Fitting a minibinder to a bacterial tyrosine phosphatase

An arginine marks this site, the one in the signature motif with which protein tyrosine phosphatases cradle phosphate. Our target is such an enzyme from Corynebacterium, and our binder is a helical protein of 65 residues. Every structure and outcome here is computed, a prediction of binding rather than a measurement.

The target sequence: MTVDLYQARIPFQRDGVRFDHTMITHIQAGLHLGGCRAAGLLPIPAHIDHIVRLTAADFYDTQSAPQLLSNTVLDVLDTTTQDLKALWPVAEHIATTIPESENVLIHCQMGINRSAALMTRVLMLRNDCTADEAIALLRDRRSPFVLFNEHFVEQLRAL

The starting binder: MDEEEIFEILEKLAKENPDYREFIEYAIEEFKLALKEAKSEEERKKILKKATSFLKETLRNQNFG

The two are predicted to dock like this:
Amino acid sequence: MTVDLYQARIPFQRDGVRFDHTMITHIQAGLHLGGCRAAGLLPIPAHIDHIVRLTAADFYDTQSAPQLLSNTVLDVLDTTTQDLKALWPVAEHIATTIPESENVLIHCQMGINRSAALMTRVLMLRNDCTADEAIALLRDRRSPFVLFNEHFVEQLRAL
Amino acid sequence: MDEEEIFEILEKLAKENPDYREFIEYAIEEFKLALKEAKSEEERKKILKKATSFLKETLRNQNFG
Repeated sequence: MTVDLYQARIPFQRDGVRFDHTMITHIQAGLHLGGCRAAGLLPIPAHIDHIVRLTAADFYDTQSAPQLLSNTVLDVLDTTTQDLKALWPVAEHIATTIPESENVLIHCQMGINRSAALMTRVLMLRNDCTADEAIALLRDRRSPFVLFNEHFVEQLRAL
Repeated sequence: MDEEEIFEILEKLAKENPDYREFIEYAIEEFKLALKEAKSEEERKKILKKATSFLKETLRNQNFG
């Protein structure tokens, strides 16, 4: 029997181990996945060329980032009913139009569900792999709790 | 929403949500440190705007993420 990932969905502190939601994880060439710091005072790192923000909240200082080539906001919720259909054209744009030499940061509050769902589709397209293979890569690189929102996993698997 | 109200609500959320308690408490500590280190009213206002945004985001989502 495989471990039930739904039962492991608690995204922070288990067995005394904390998850650092503020970390930006390098996934592969040009692709970065993150949450944001609670205070939201950090500038966007200087090497980031494109930011995709999956929250209406203002967690980064985008006004002081003149290096940005694009700044996309997709206000989606981390819920059991949120439809992710609006994300897929954005994933296609990232995967097929933005060169790997340009750095994309995809983020939400914790960098575990919403932003990971978008990143998963980008990986499926760039690597020509399944949702499960892309999710496994993200879980290896960032956290075993990546995509504990099963509603998001179901939508990714249907692609 | 003023500073006292933001932190009262966040502290209540931490108490009421044990699975997310450390996540919320970390955020509270980070905001309080930023406010203590702020050198102008403009900086304080920016920090409080960020704290309000964090609170609104946390209240809108089932999974805090």

That arginine is target R114, in a site made mostly of loops. Each variant is compared with the baseline, the best design so far.

We begin with N61R, in the binder's tail, where the asparagine rests against target D78 and hydrogen bonds to its backbone. The variant is a poorer predicted binder. The arginine cannot be placed reliably, so we can only suspect that it is too long for that close fit.

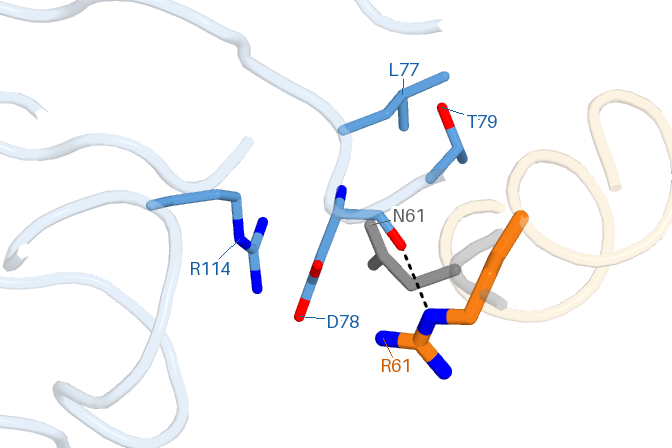
N61R near target D78 and T79, with the old side chain gray, the new one orange and target residues blue. Dashes in these pictures mark polar contacts in a single prediction; the discussion ignores those that don't recur across predictions.

D19Q changes a residue in the binder's second helix with no lasting target contact. It scores about level with the baseline. Glutamine finds no steady partner either, and we keep aspartate.

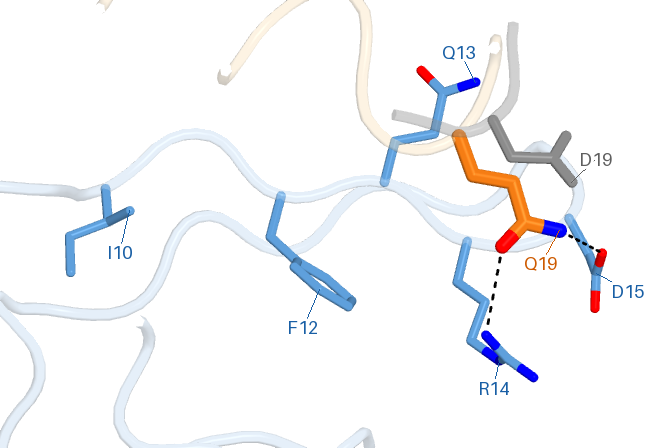
D19Q near target R14 and D15.

Further along that helix, Y26W replaces a tyrosine that also lacks a steady partner. This is expected to be a much stronger binder and becomes the baseline. The tryptophan lies against target H21, T22, C36, R37 and A38, so its larger ring probably fills space that tyrosine leaves open.

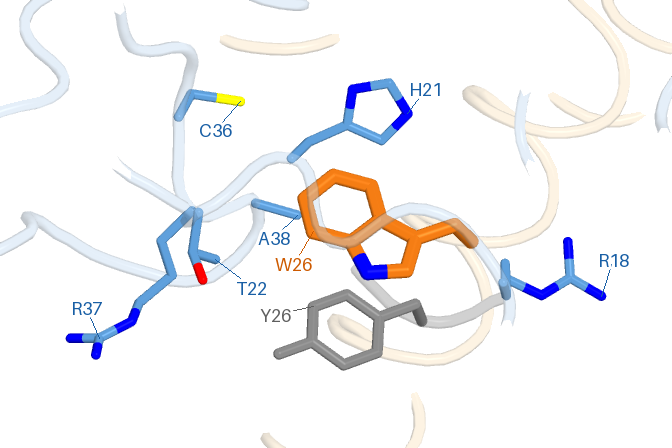
Y26W with target H21, T22, C36, R37 and A38.

F23Y adds a hydroxyl to a ring touching target H21, C36, Q109 and M110. It is a better predicted binder, and we carry it forward. The ring now meets I10 and M110. That rearrangement may suit it, though the contacts offer no clear explanation.

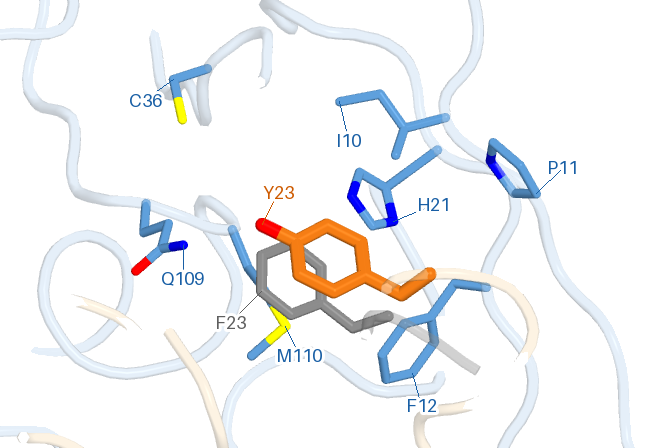
F23Y among target I10, H21, Q109 and M110.

Next comes D19Y/E30D/K50N. In this baseline, binder D19 touches target R14 and the backbone of D15, close to D15's like charge. E30 pairs with target R37 and bonds to the backbone of A38 and A39, while K50 bonds to the backbone of A38 and G40 and touches F59.

The variant scores above the baseline and replaces it. Y19 settles against target P11, F12 and F148, D30 keeps the salt bridge and backbone bonds, and N50 rests on A39 and G40. Trading repulsion for aromatic contact plausibly helps, but this variant alone cannot divide the credit.

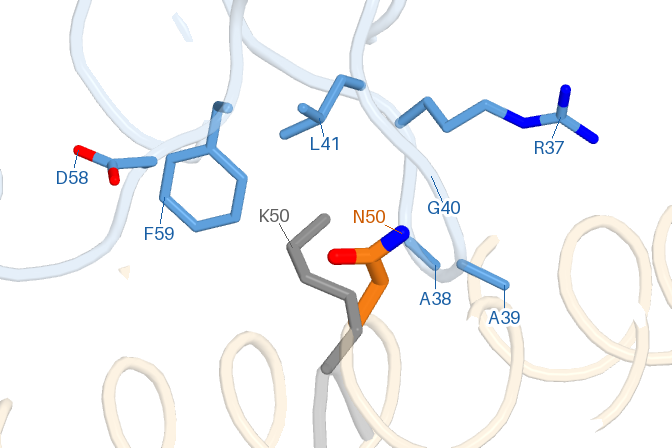
K50N near target A38, A39 and G40.

G65H alters the binder's last residue, whose backbone hydrogen bonds to target M110 and R114. The result is a far poorer predicted binder. Histidine loses both bonds and only grazes R14 and T80, suggesting that there is no room for a bulky side chain at the phosphate-binding loop.

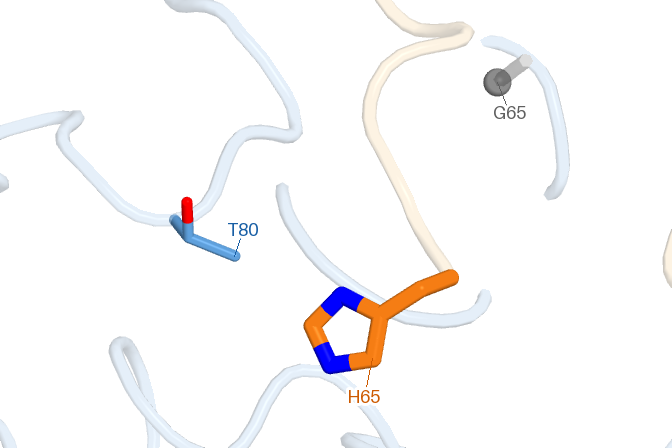
G65H near target T80, with the old binder laid onto the new pose.

D30V replaces the carboxylate that engages target R37 and the backbone of A38 and A39. It scores far below the baseline. Valine merely touches A39. Both aspartate and glutamate make the polar bonds here, so an acid appears to be what this loop needs.

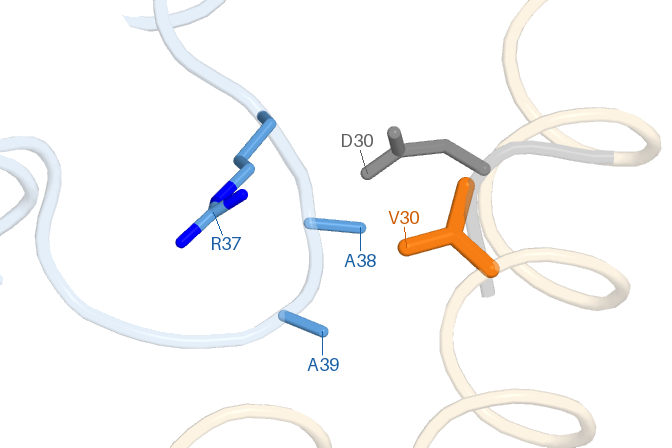
D30V with target R37, A38 and A39.

In the binder's third helix, E57D shortens a glutamate that pairs with target R114, bonds to the backbone of A56 and A57, and lies against T55, F59 and Q109. We expect a much weaker binder. Aspartate keeps the salt bridge and hydrogen bonds to T55 and Q109, but gives up the packing and backbone bonds. Charge alone seems insufficient.

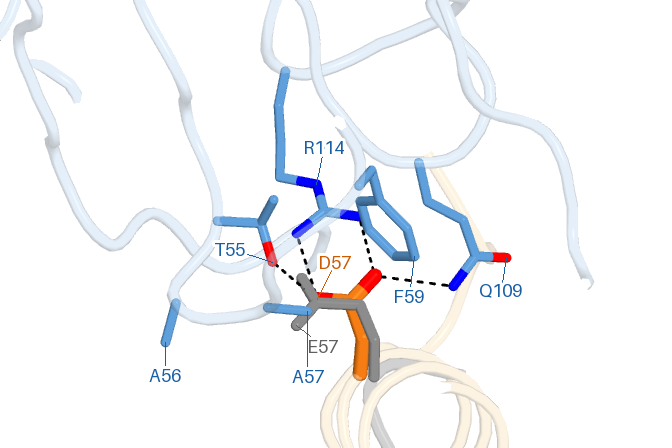
E57D with target T55, Q109 and R114.

E57Q keeps the length of that same glutamate and removes its charge. This variant falls far below the baseline. Glutamine preserves the packing and the bond to target A56, but loses R114 and the bond to A57. Apparently the position needs reach and charge together.

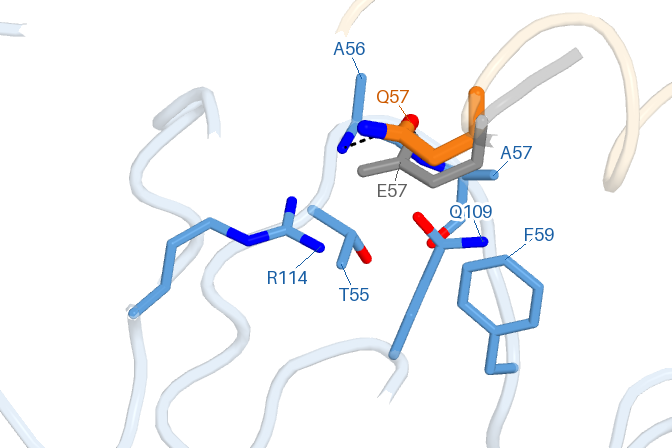
E57Q with target A56, A57, F59 and R114.

W26G removes the ring now lying against target R18, H21, C36, R37 and A38. It is a much poorer predicted binder. Glycine scarcely reaches R37, which supports the idea that filling this space matters; it may also loosen the helix.

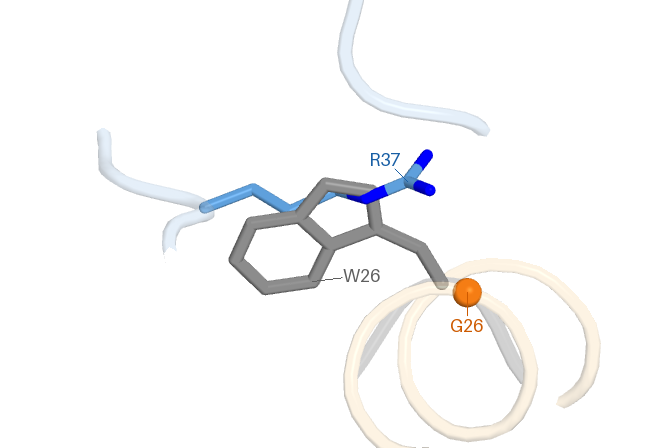
W26G near target R37, with the old binder laid onto the new pose.

Now take E29Y/R60K/F64Y. Binder E29 brushes target R18, R60 pairs with D75 and touches L77, and F64 brushes Q109 and M110. The combination scores far below the baseline. Lysine keeps arginine's partners, neither tyrosine finds a steady one, and second-helix contacts with target I10, P11 and R18 disappear. We cannot single out a mutation to blame.

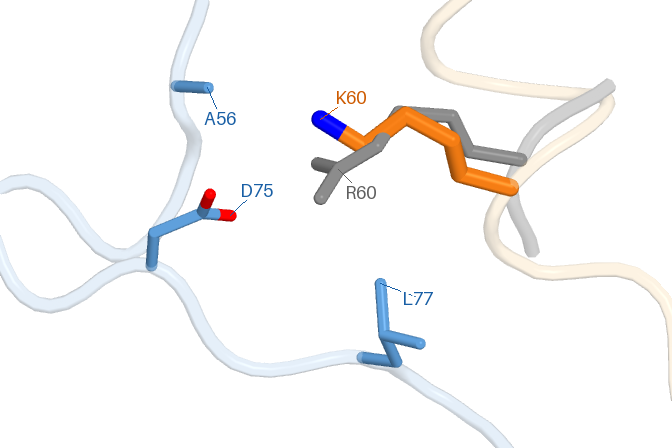
R60K with target D75 and L77.

F64V, on its own, shrinks the tail residue that lightly touches target Q109 and M110. The prediction is for a much weaker binder. Valine just grazes D78, and those same second-helix contacts go. The light local contacts do not explain so large an effect.

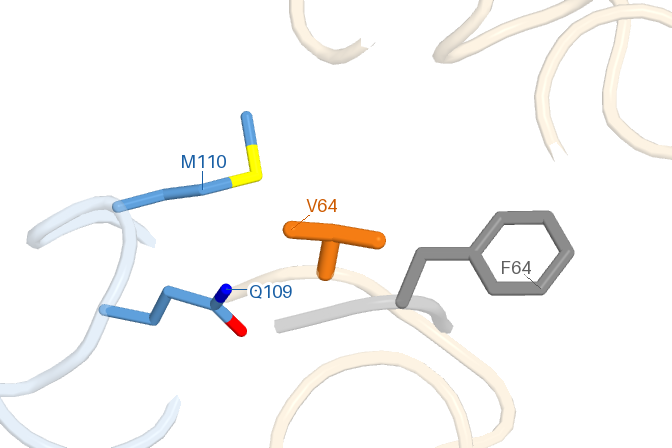
F64V near target Q109 and M110.

Y19D restores the original aspartate in place of the ring against target P11, F12 and F148. It scores below the baseline. Aspartate returns to R14 and the like-charged D15. This isolates position 19 and suggests that tyrosine contributes to the earlier triple mutation's gain.

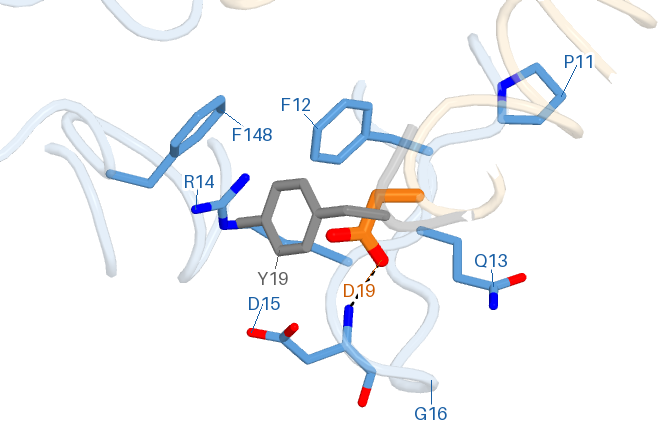
Y19D among target P11, F12, R14, D15 and F148.

A27G/F54V/F64V trims binder A27, which brushes target A38; F54, which lies against C36, A38, F59 and Q109; and F64, lightly touching Q109 and M110. This is a far poorer predicted binder, and its pose shifts. G27 grazes A38 and A39, V54 retains only A38 and F59, and V64 meets D78 and F148. Since F64V is costly alone, we cannot assign the loss to the other two.

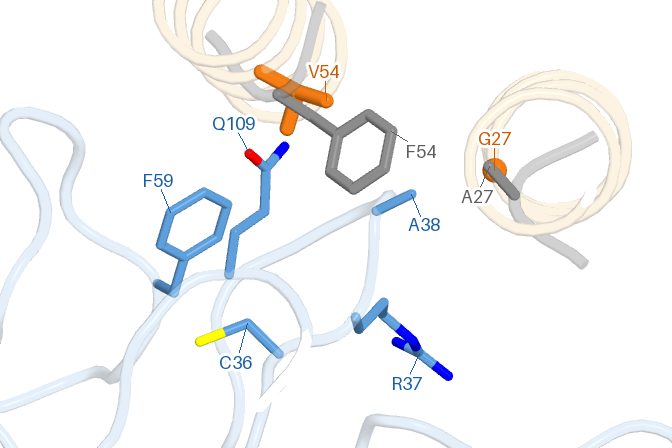
F54V and A27G near target C36, A38, F59 and Q109.

E22F replaces a glutamate that pairs with target R18 and runs along I10, F12 and Q13. It scores well below the baseline, a large drop. The ring touches R9, I10 and Q13, but the salt bridge is gone, as is the neighboring one from binder E25. Packing probably cannot replace that charge pairing.

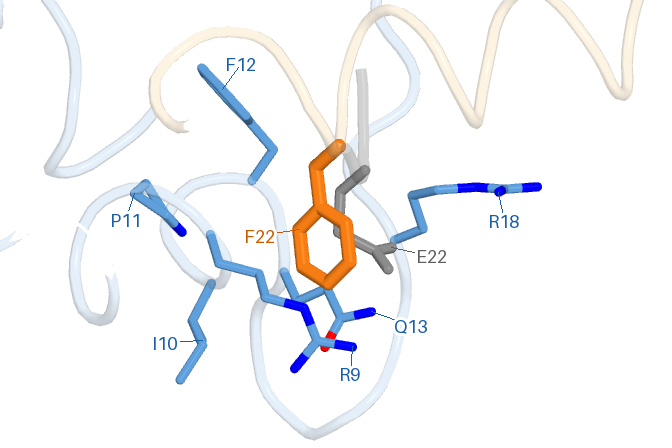
E22F with target R9, I10, Q13 and R18.

E25R reverses the charge of that neighbor, the other partner of target R18. A much weaker binder is expected. The new arginine has no steady contact, and likely swaps attraction for repulsion.

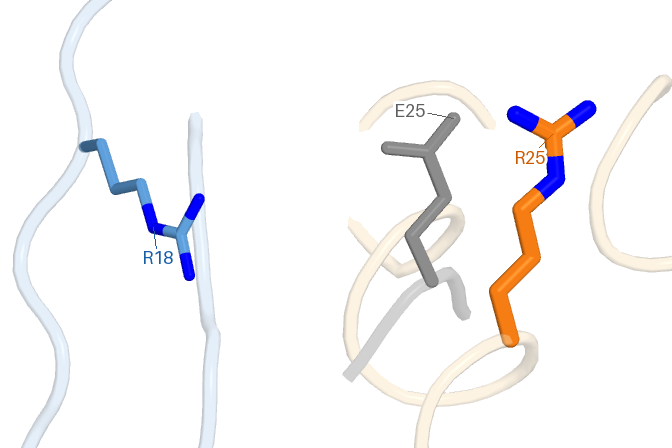
E25R near target R18.

E57L puts a hydrophobic side chain where glutamate bridges target R114 and the backbone of A56 and A57. The variant is a far poorer predicted binder. Leucine touches only F59, consistent with a position that needs a long, charged side chain.

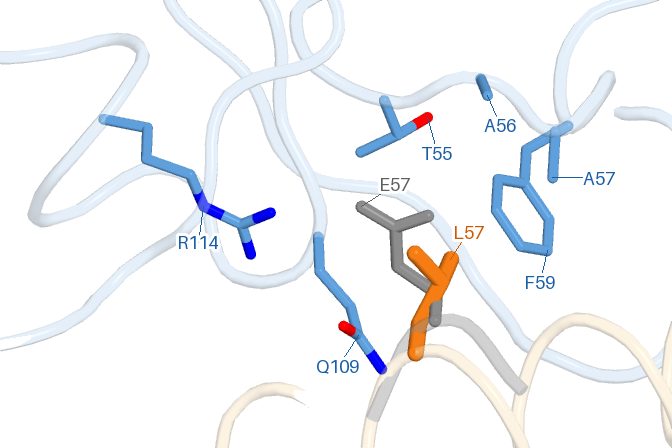
E57L with target A56, A57, F59 and R114.

S53A removes the hydroxyl from a third-helix serine that just brushes target A57. It scores below the baseline. Alanine lightly touches A57 and F59, and these contacts leave the decline unexplained.

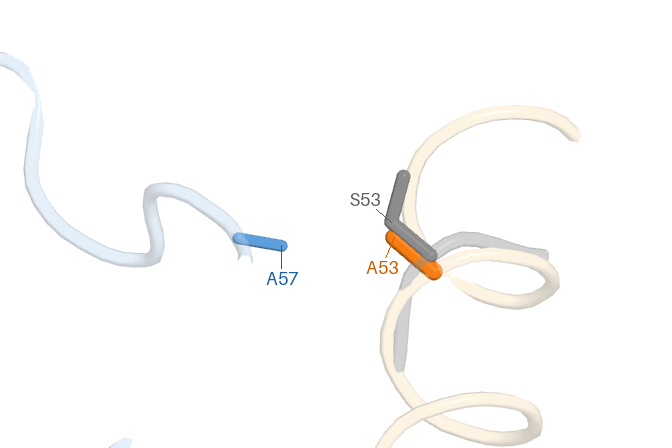
S53A near target A57.

The best design is therefore the one carrying D19Y/F23Y/Y26W/E30D/K50N, a far better predicted binder than the start, with a confidently modelled interface.

Its sequence: MDEEEIFEILEKLAKENPYYREYIEWAIEDFKLALKEAKSEEERKKILKNATSFLKETLRNQNFG

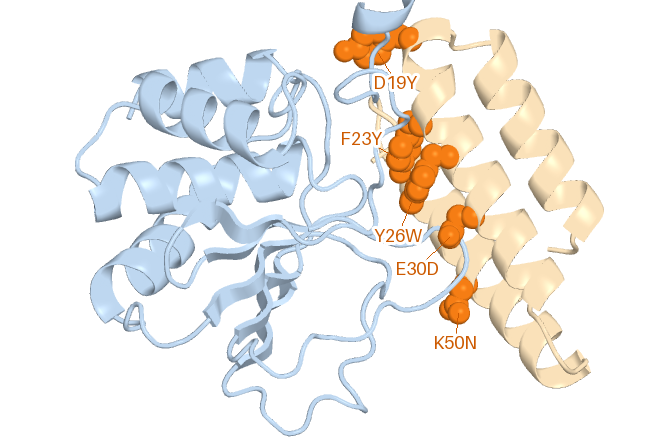
The final complex, with the target pale blue, the binder pale orange and side chains that differ from the start as orange spheres.

So what does this target want? The predictions favor aromatic rings along the binder's second helix: tryptophan at 26 against target H21 and C36 to A38, tyrosine at 23 by M110, and tyrosine at 19 against P11, F12 and F148. They favor acids facing the target's arginines, with binder E22 and E25 at R18, D30 at R37, and specifically glutamate at 57 for R114 and the nearby backbone.

In the tail, they favor keeping N61 against target D78 and glycine at 65, where the backbone meets M110 and R114. Binder F64 and S53 are also worth keeping, for less clear reasons. The changes they disfavor are neutralizing or reversing those acids, shortening E57, stripping away the rings, and adding bulk at 61 or 65.